The starting design was a 126-residue nanobody modelled against SdhE, an FAD assembly factor from Gammaproteobacteria. None of what follows has been measured: the structures and outcomes are all computed predictions.

Target: MRTATRSARLRWMCRRGMKELDVLLEAFLEDHGAALEAGGWPQFEEFLQEEDDRLWAWIQGQVRPPEERYQELLEALHGRA

Starting nanobody: QVQLQESGGGLVQAGGSLRLSCAASGSAFSRDNMGWYRQAPGKEREFVAGIIYDGDTVYADSVKGRFTISRDNAKNTVYLQMNSLKPEDTAVYYCAVYPLYSLSGSYDDSDKRLYWGQGTQVTVSS

Structure prediction before any mutation:
Amino acid sequence: MRTATRSARLRWMCRRGMKELDVLLEAFLEDHGAALEAGGWPQFEEFLQEEDDRLWAWIQGQVRPPEERYQELLEALHGRA
Amino acid sequence: QVQLQESGGGLVQAGGSLRLSCAASGSAFSRDNMGWYRQAPGKEREFVAGIIYDGDTVYADSVKGRFTISRDNAKNTVYLQMNSLKPEDTAVYYCAVYPLYSLSGSYDDSDKRLYWGQGTQVTVSS
Repeated sequence: MRTATRSARLRWMCRRGMKELDVLLEAFLEDHGAALEAGGWPQFEEFLQEEDDRLWAWIQGQVRPPEERYQELLEALHGRA
Repeated sequence: QVQLQESGGGLVQAGGSLRLSCAASGSAFSRDNMGWYRQAPGKEREFVAGIIYDGDTVYADSVKGRFTISRDNAKNTVYLQMNSLKPEDTAVYYCAVYPLYSLSGSYDDSDKRLYWGQGTQVTVSS
């Protein structure tokens, strides 16, 4: 019940209007759906609260994230292909 | 800043319908992701429905087929049409916005991307 709610909420939060970022986030949801439903990636909603240009700069390697716990997320997003 | 005002709540019999409205302030946010959450007494606030900037919609499984979210961009208003209401739908319903960009331009601990309204009570009697 809560897992179905998380999935709908995450799909809503990951559609942000920046094409390149939306593609990566939607791919992450697809690739990690089972883990997310099981409560994995507990930092993900907090990560999504961040501004698009900062997330993109971290993903592109232009700026180092302040939080070490985001490194695993960024590796999954960037190294996905 | 985003300001949200919900209306349309009330008391309704099971099987009935209500239409919630949420007026959003700011012409800059007519294309934001908008949505509805609800919180029943003693429970955590839960996502109900969302409309994405491009018009796509998502629903929690518990309300699919009964609830419809829509938006009037000219009025900066999002609606939740609630049909076939059940007693378990009883809750305070909160309008929410998830903006396409930060209003503050700041990332610090005061920068909350998800914003809430004050809520409107929906009570469904059996």

With each chain numbered sequentially, the binder sat around the target's helical Trp12, touching it with all three CDRs and with framework residues Tyr37 and Phe47. CDR2 met the target's loop at Arg15, while CDR3 reached its Arg16 and the stretch from Leu48 to Arg54. Each round mutated the best design so far, the parent.

Round 1 tried Y53S and Y107K, and predicted binding dropped. The binder's Tyr53, in CDR2, had rested against target Arg15 and Gly17 and hydrogen-bonded to Asp22, while its Tyr107, in CDR3, lay on target Arg54. The variant had no reliable pose, and losing either ring could have been responsible.

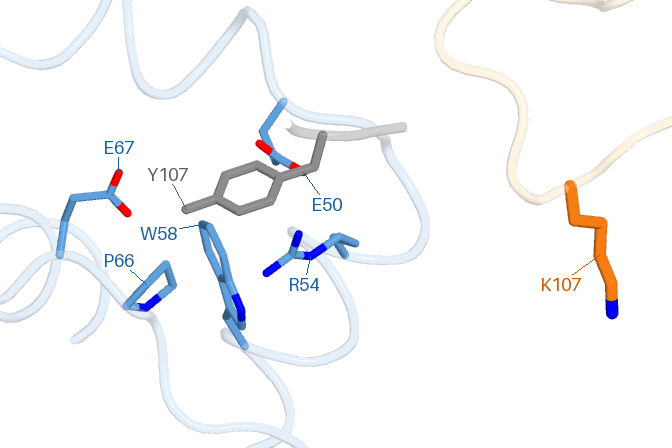
Y107K near target Glu50, Arg54 and Trp58, with the old side chain gray, the new one orange and target residues blue. Only one of the repeated predictions is pictured each time, with dashes for its possible hydrogen bonds; the text follows the consensus of the predictions, so the two can differ.

Following M34V and Y107R in round 2, the complex showed improved binding in the model. Binder position 34, in CDR1, kept its backbone hydrogen bond to target Trp12. Arg107 traded the tyrosine's contact with target Arg54 for packing on Met18 and a salt bridge with Asp52. Elsewhere, binder Glu46 gained contact with target Thr5, and binder Ser102 eased away from target Glu51. The salt bridge plausibly helped, though neither mutation was tested alone. Both were carried forward.

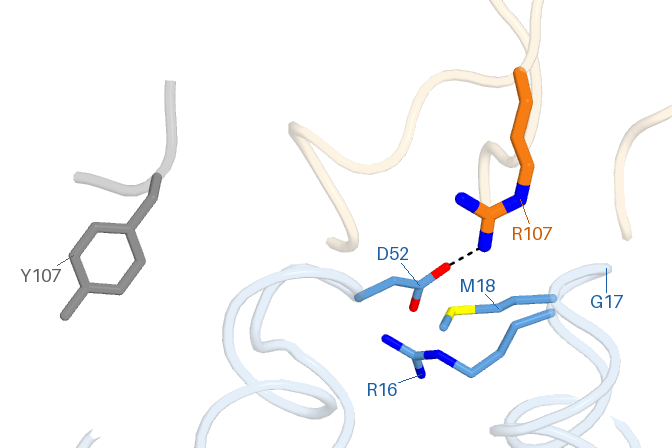
Y107R beside target Met18 and Asp52.

For the I52L and D109Q variant of round 3, the expected strength of binding shrank. The binder's Ile52 had packed against target Trp12 and Arg15, and its Asp109, in CDR3, sat near the like charges of target Asp52 and Asp53. Removing that repulsion might have seemed helpful, but the pose became uncertain and the parent stayed.

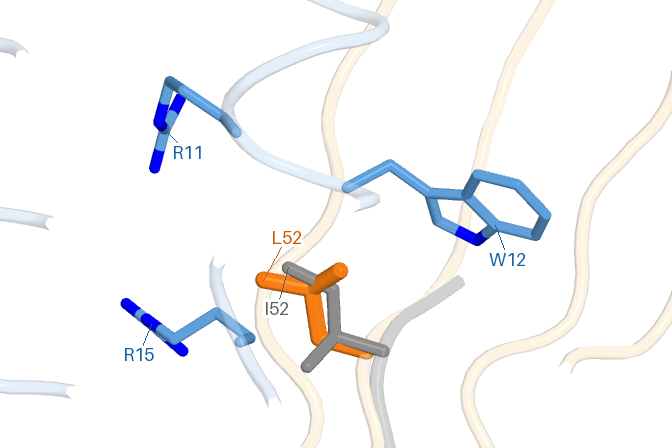
I52L beside target Arg11, Trp12 and Arg15.

In round 4, the D54E and K112Y variant was predicted to bind far less tightly than the parent. Binder Asp54 had formed a salt bridge with target Arg15, and binder Lys112, in CDR3, with target Asp52, also touching Gln49. No dependable pose emerged. Lengthening the acid or removing the positive charge may have upset those pairings.

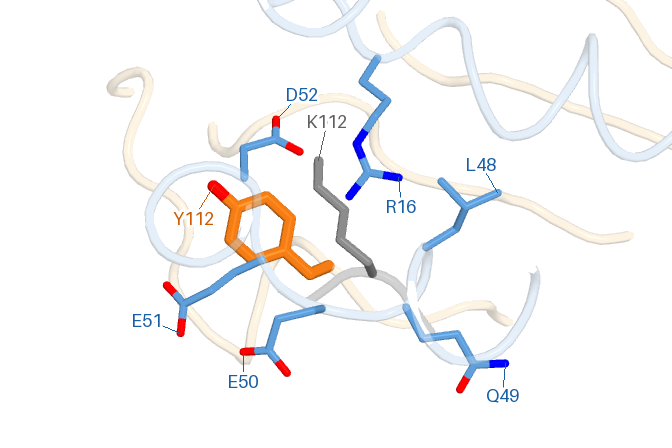
K112Y near target Gln49, Glu50, Glu51 and Asp52.

Round 5 tried G50F and R107D, and modelled binding fell sharply. The binder's Gly50, in CDR2, had only grazed target Trp12, so a phenyl ring there may have crowded the tryptophan. Aspartate at binder position 107 put a negative charge where arginine had paired with target Asp52. With the pose unresolved, both explanations remained inferences.

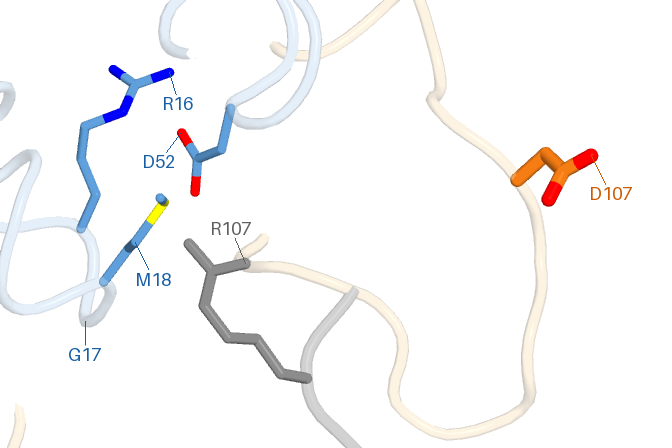
R107D near target Met18 and Asp52.

Following L100D and D109H in round 6, predicted binding was severely impaired, with no trustworthy pose. The binder's Leu100, in CDR3, had lain against target Arg16. An acid might seem a natural partner, but arginine also offers a hydrocarbon stem that leucine can cover. Histidine removed the binder's Asp109 charge near the target's acidic patch, and its share in the result was unclear.

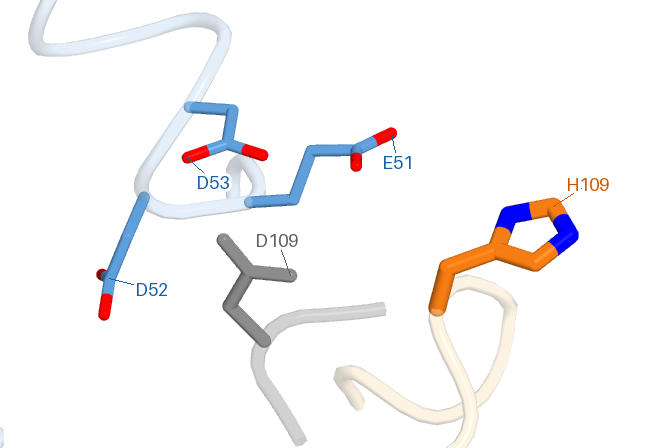
D109H near target Glu51, Asp52 and Asp53.

For the N33I variant of round 7, computed binding strength shrank greatly. The binder's Asn33, in CDR1, had touched target Trp12 and hydrogen-bonded to the backbone of Trp12 and Arg15. Isoleucine's side chain cannot make such bonds, and the model no longer placed the binder with confidence. This single mutation suggested that the amide was an anchor.

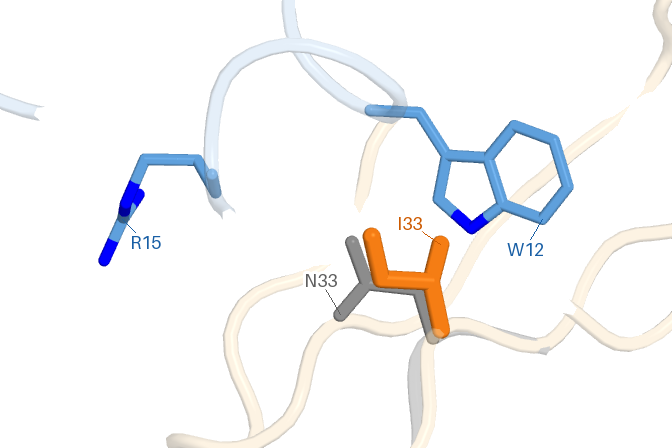
N33I beside target Trp12 and Arg15.

In round 8, the D54N and D56E variant was expected to bind less tightly than the parent. Both CDR2 aspartates had formed salt bridges with target Arg15. One mutation removed a charge and the other moved a charge outward. The pose was uncertain, but the result fitted a preference for short acids around this arginine.

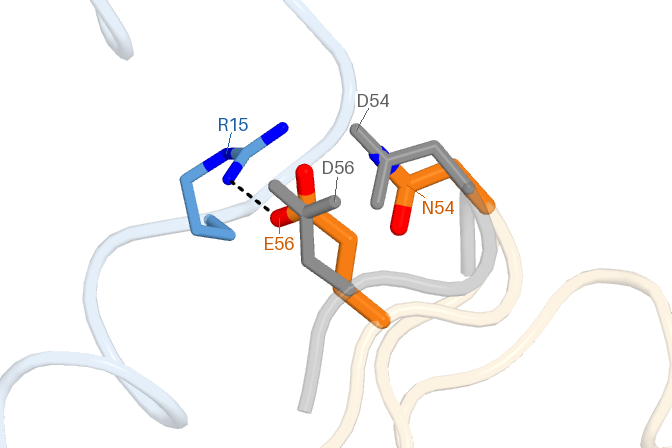
D54N and D56E beside target Arg15.

Round 9 tried V34L and I52L, and binding dropped, according to the model. Binder Leu34 kept the backbone hydrogen bond to target Trp12, and Leu52 still lay against Trp12 and Arg15. However, binder Ile51 lost its backbone bond to Trp12, and binder Lys112 lost its packing on target Gln49. Leucine at position 52 had now appeared in two unfavorable variants, though never alone.

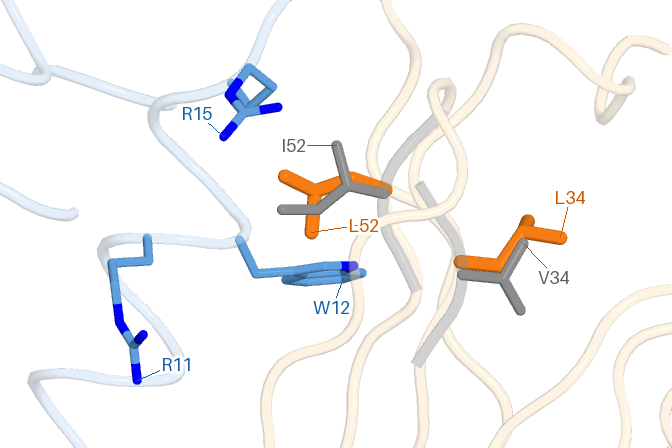
V34L and I52L near target Arg11, Trp12 and Arg15.

Following I51V, I52R, V58W and A96P in round 10, the complex showed greatly impaired predicted binding and no settled pose. All four binder positions had touched target Trp12: Ile51 through its backbone, Ile52 and Val58 by packing, and Ala96 only lightly. Arginine brought a like charge toward target Arg15, tryptophan added bulk near Arg11, and proline constrained the base of CDR3. Any of these could have hurt.

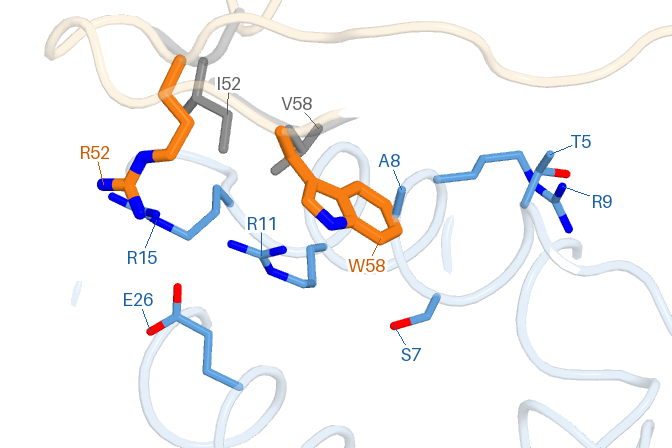
I52R and V58W near target Ala8, Arg11 and Arg15.

For the I51P variant of round 11, modelled binding strength fell steeply. The binder's Ile51 had made a backbone hydrogen bond to target Trp12. Proline lacks a backbone NH and restricts the chain's shape, so it may have distorted the strand leading into CDR2, though no reliable pose was available to show this.

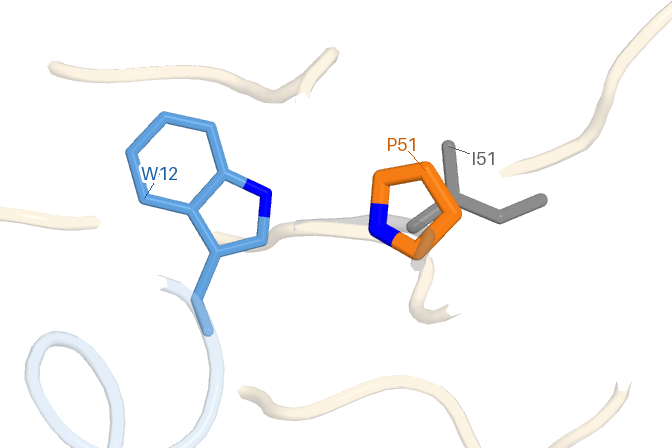
I51P beside target Trp12.

In round 12, the Y53R and K112R variant was predicted to bind much more weakly than the parent, and its placement was uncertain. Binder Tyr53 had covered target Arg15, Arg16 and Gly17, a positive patch likely to repel another arginine. K112R kept the charge that had paired with target Asp52 but changed its shape, with an effect that could not be separated.

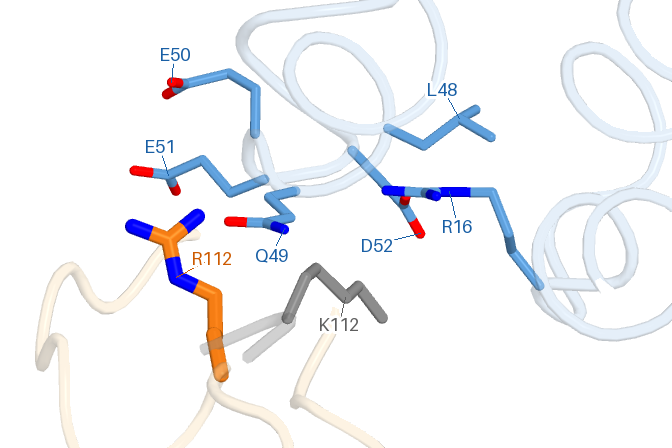
K112R near target Gln49, Glu50, Glu51 and Asp52.

Round 13 tried Y53I and Y98Q, and computed binding dropped steeply. Binder Tyr98, in CDR3, had packed against target Trp12 and Met13 and hydrogen-bonded to Arg16 and the Leu48 backbone. Removing both its ring and that of Tyr53 left no convincing pose, perhaps because neither replacement offered a broad, flat face.

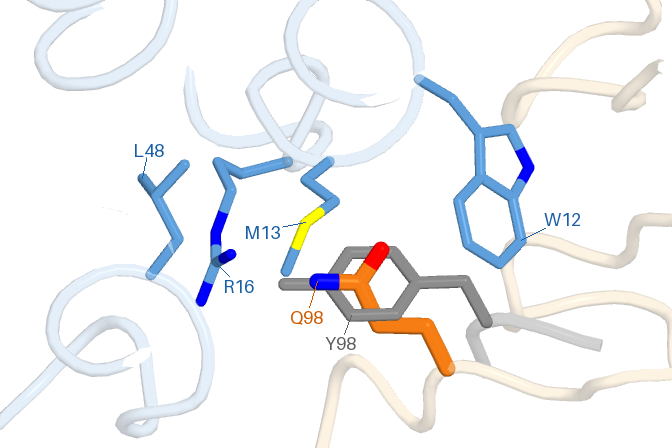
Y98Q near target Trp12, Met13, Arg16 and Leu48.

Following I52M, Y53F, Y98F and R113K in round 14, predicted binding improved. Binder Met52 still lay against target Trp12 and Arg15. Phe53 covered target Arg15 and Gly17, while Phe98 met Trp12, Met13, Arg16 and Gln49. Lys113 brushed target Gln49, whereas the parent's arginine had no stable contact. The tyrosines' hydrogen bonds were gone, as were the binder's Glu46 contact and Ile51 backbone bond. The rings therefore seemed to matter more than their hydroxyls, although no single mutation could be credited. All four entered the parent.

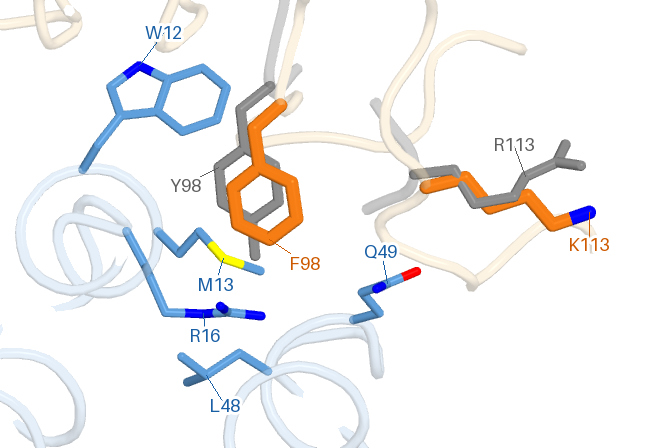
Y98F and R113K near target Trp12, Met13, Arg16 and Gln49.

For the G35T, L100A, R107L and S110T variant of round 15, expected binding strength shrank drastically. Binder Gly35, in CDR1, had just touched target Trp12, and Leu100 had rested on target Arg16. Binder Arg107 by then only skimmed target Glu51, and Ser110 had no lasting contact. Crowding the tryptophan or trimming the leucine were plausible causes, but the pose was unresolved.

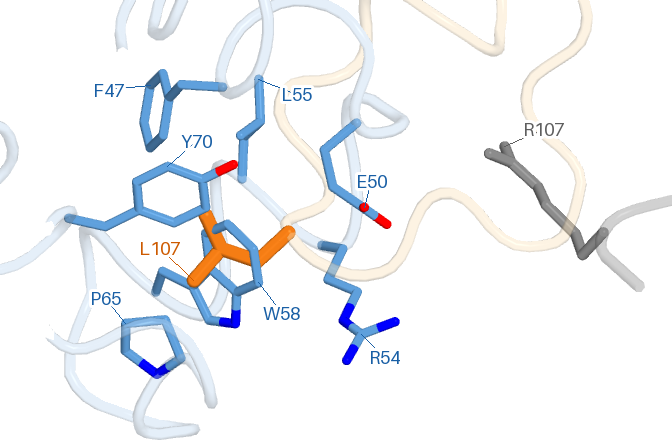
R107L near target Glu50, Arg54 and Trp58.

In round 16, the P99V variant was predicted to bind more tightly than the parent. Neither residue at this CDR3 position made steady contact with the target, yet binder Lys113 gained a backbone hydrogen bond to target Gln49 and a salt bridge with Glu51. Replacing proline may have let the loop settle differently. Val99 was kept.

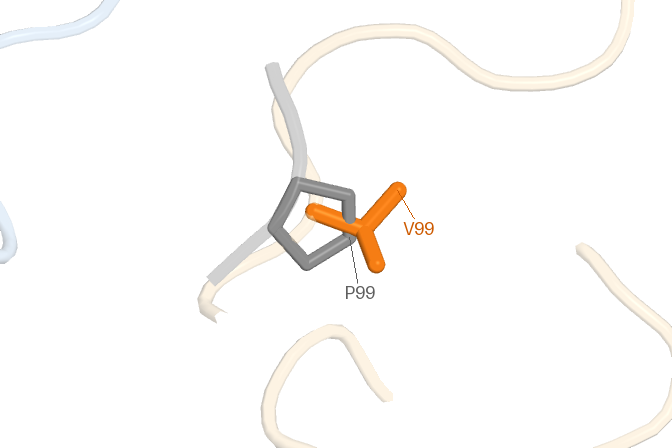
P99V, with no target residue close enough to be drawn.

Round 17 tried G35R, and modelled binding fell sharply, with no dependable pose. The binder's Gly35 had sat at the edge of target Trp12. As in the threonine-containing variant, a side chain there probably took space the tryptophan needed, and arginine also brought positive charge near target Arg9.

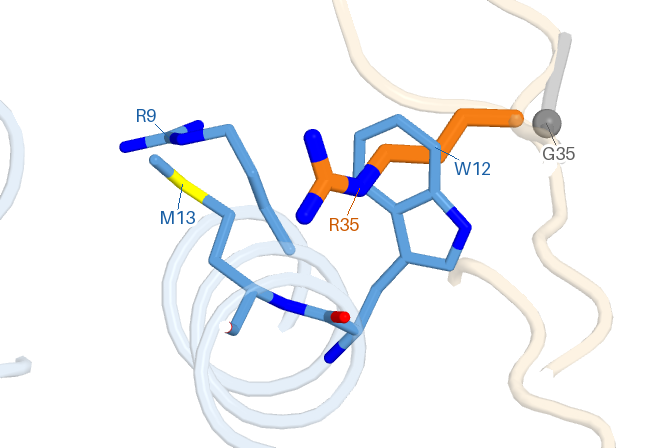
G35R near target Arg9, Trp12 and Met13.

Following A28S and S102R in round 18, the complex showed improved computed binding. Binder position 28, in CDR1, had no stable target contact before or after. In CDR3, Ser102 had barely reached target Glu51, whereas the longer, positive Arg102 formed a salt bridge with it. That was the likelier source of the gain, though it was not isolated. Both mutations were kept.

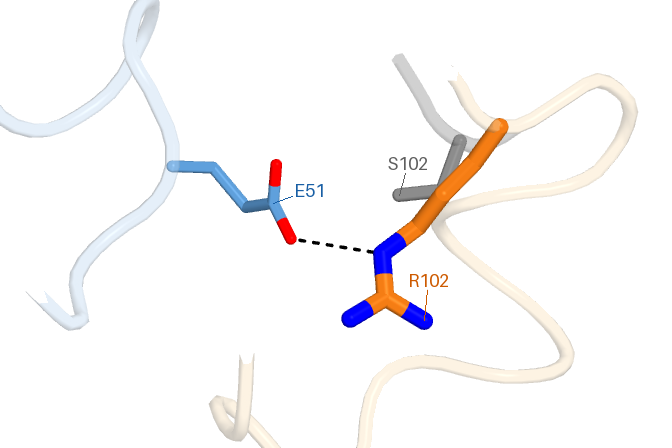
S102R beside target Glu51.

The round 18 design was the best overall, carrying A28S, M34V, I52M, Y53F, Y98F, P99V, S102R, Y107R and R113K. It had a confidently modelled interface and was predicted to bind far better than the start.

Final nanobody: QVQLQESGGGLVQAGGSLRLSCAASGSSFSRDNVGWYRQAPGKEREFVAGIMFDGDTVYADSVKGRFTISRDNAKNTVYLQMNSLKPEDTAVYYCAVFVLYRLSGSRDDSDKKLYWGQGTQVTVSS

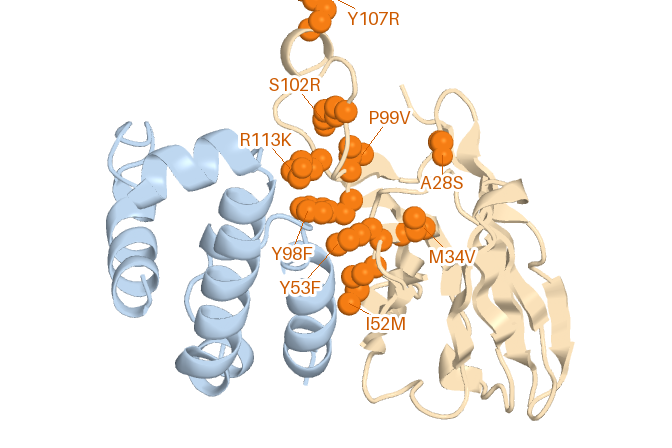
The whole final complex, with the target pale blue, the binder pale orange and side chains that differ from the start as orange spheres.

Taken together, the predictions favored a close-fitting, largely nonpolar cradle for target Trp12, built from binder Tyr37, Phe47, Met52, Phe98 and Leu114, with glycines at 35 and 50 apparently leaving room and Asn33 bonding to the target backbone. Around target Arg15 and Arg16, they favored short acids at binder positions 54 and 56, aromatic rings at 53 and 98, and leucine at 100. Target Glu51 suited positive side chains at binder positions 102 and 113, with valine preferred to proline at 99 within the same loop. The predictions argued against a hydrophobic replacement for Asn33, proline at 51 and arginine at 35. Less directly, since these mutations came in combinations, they disfavored bulk at 50, loss of the aromatic rings, and added positive charge facing the target's arginines.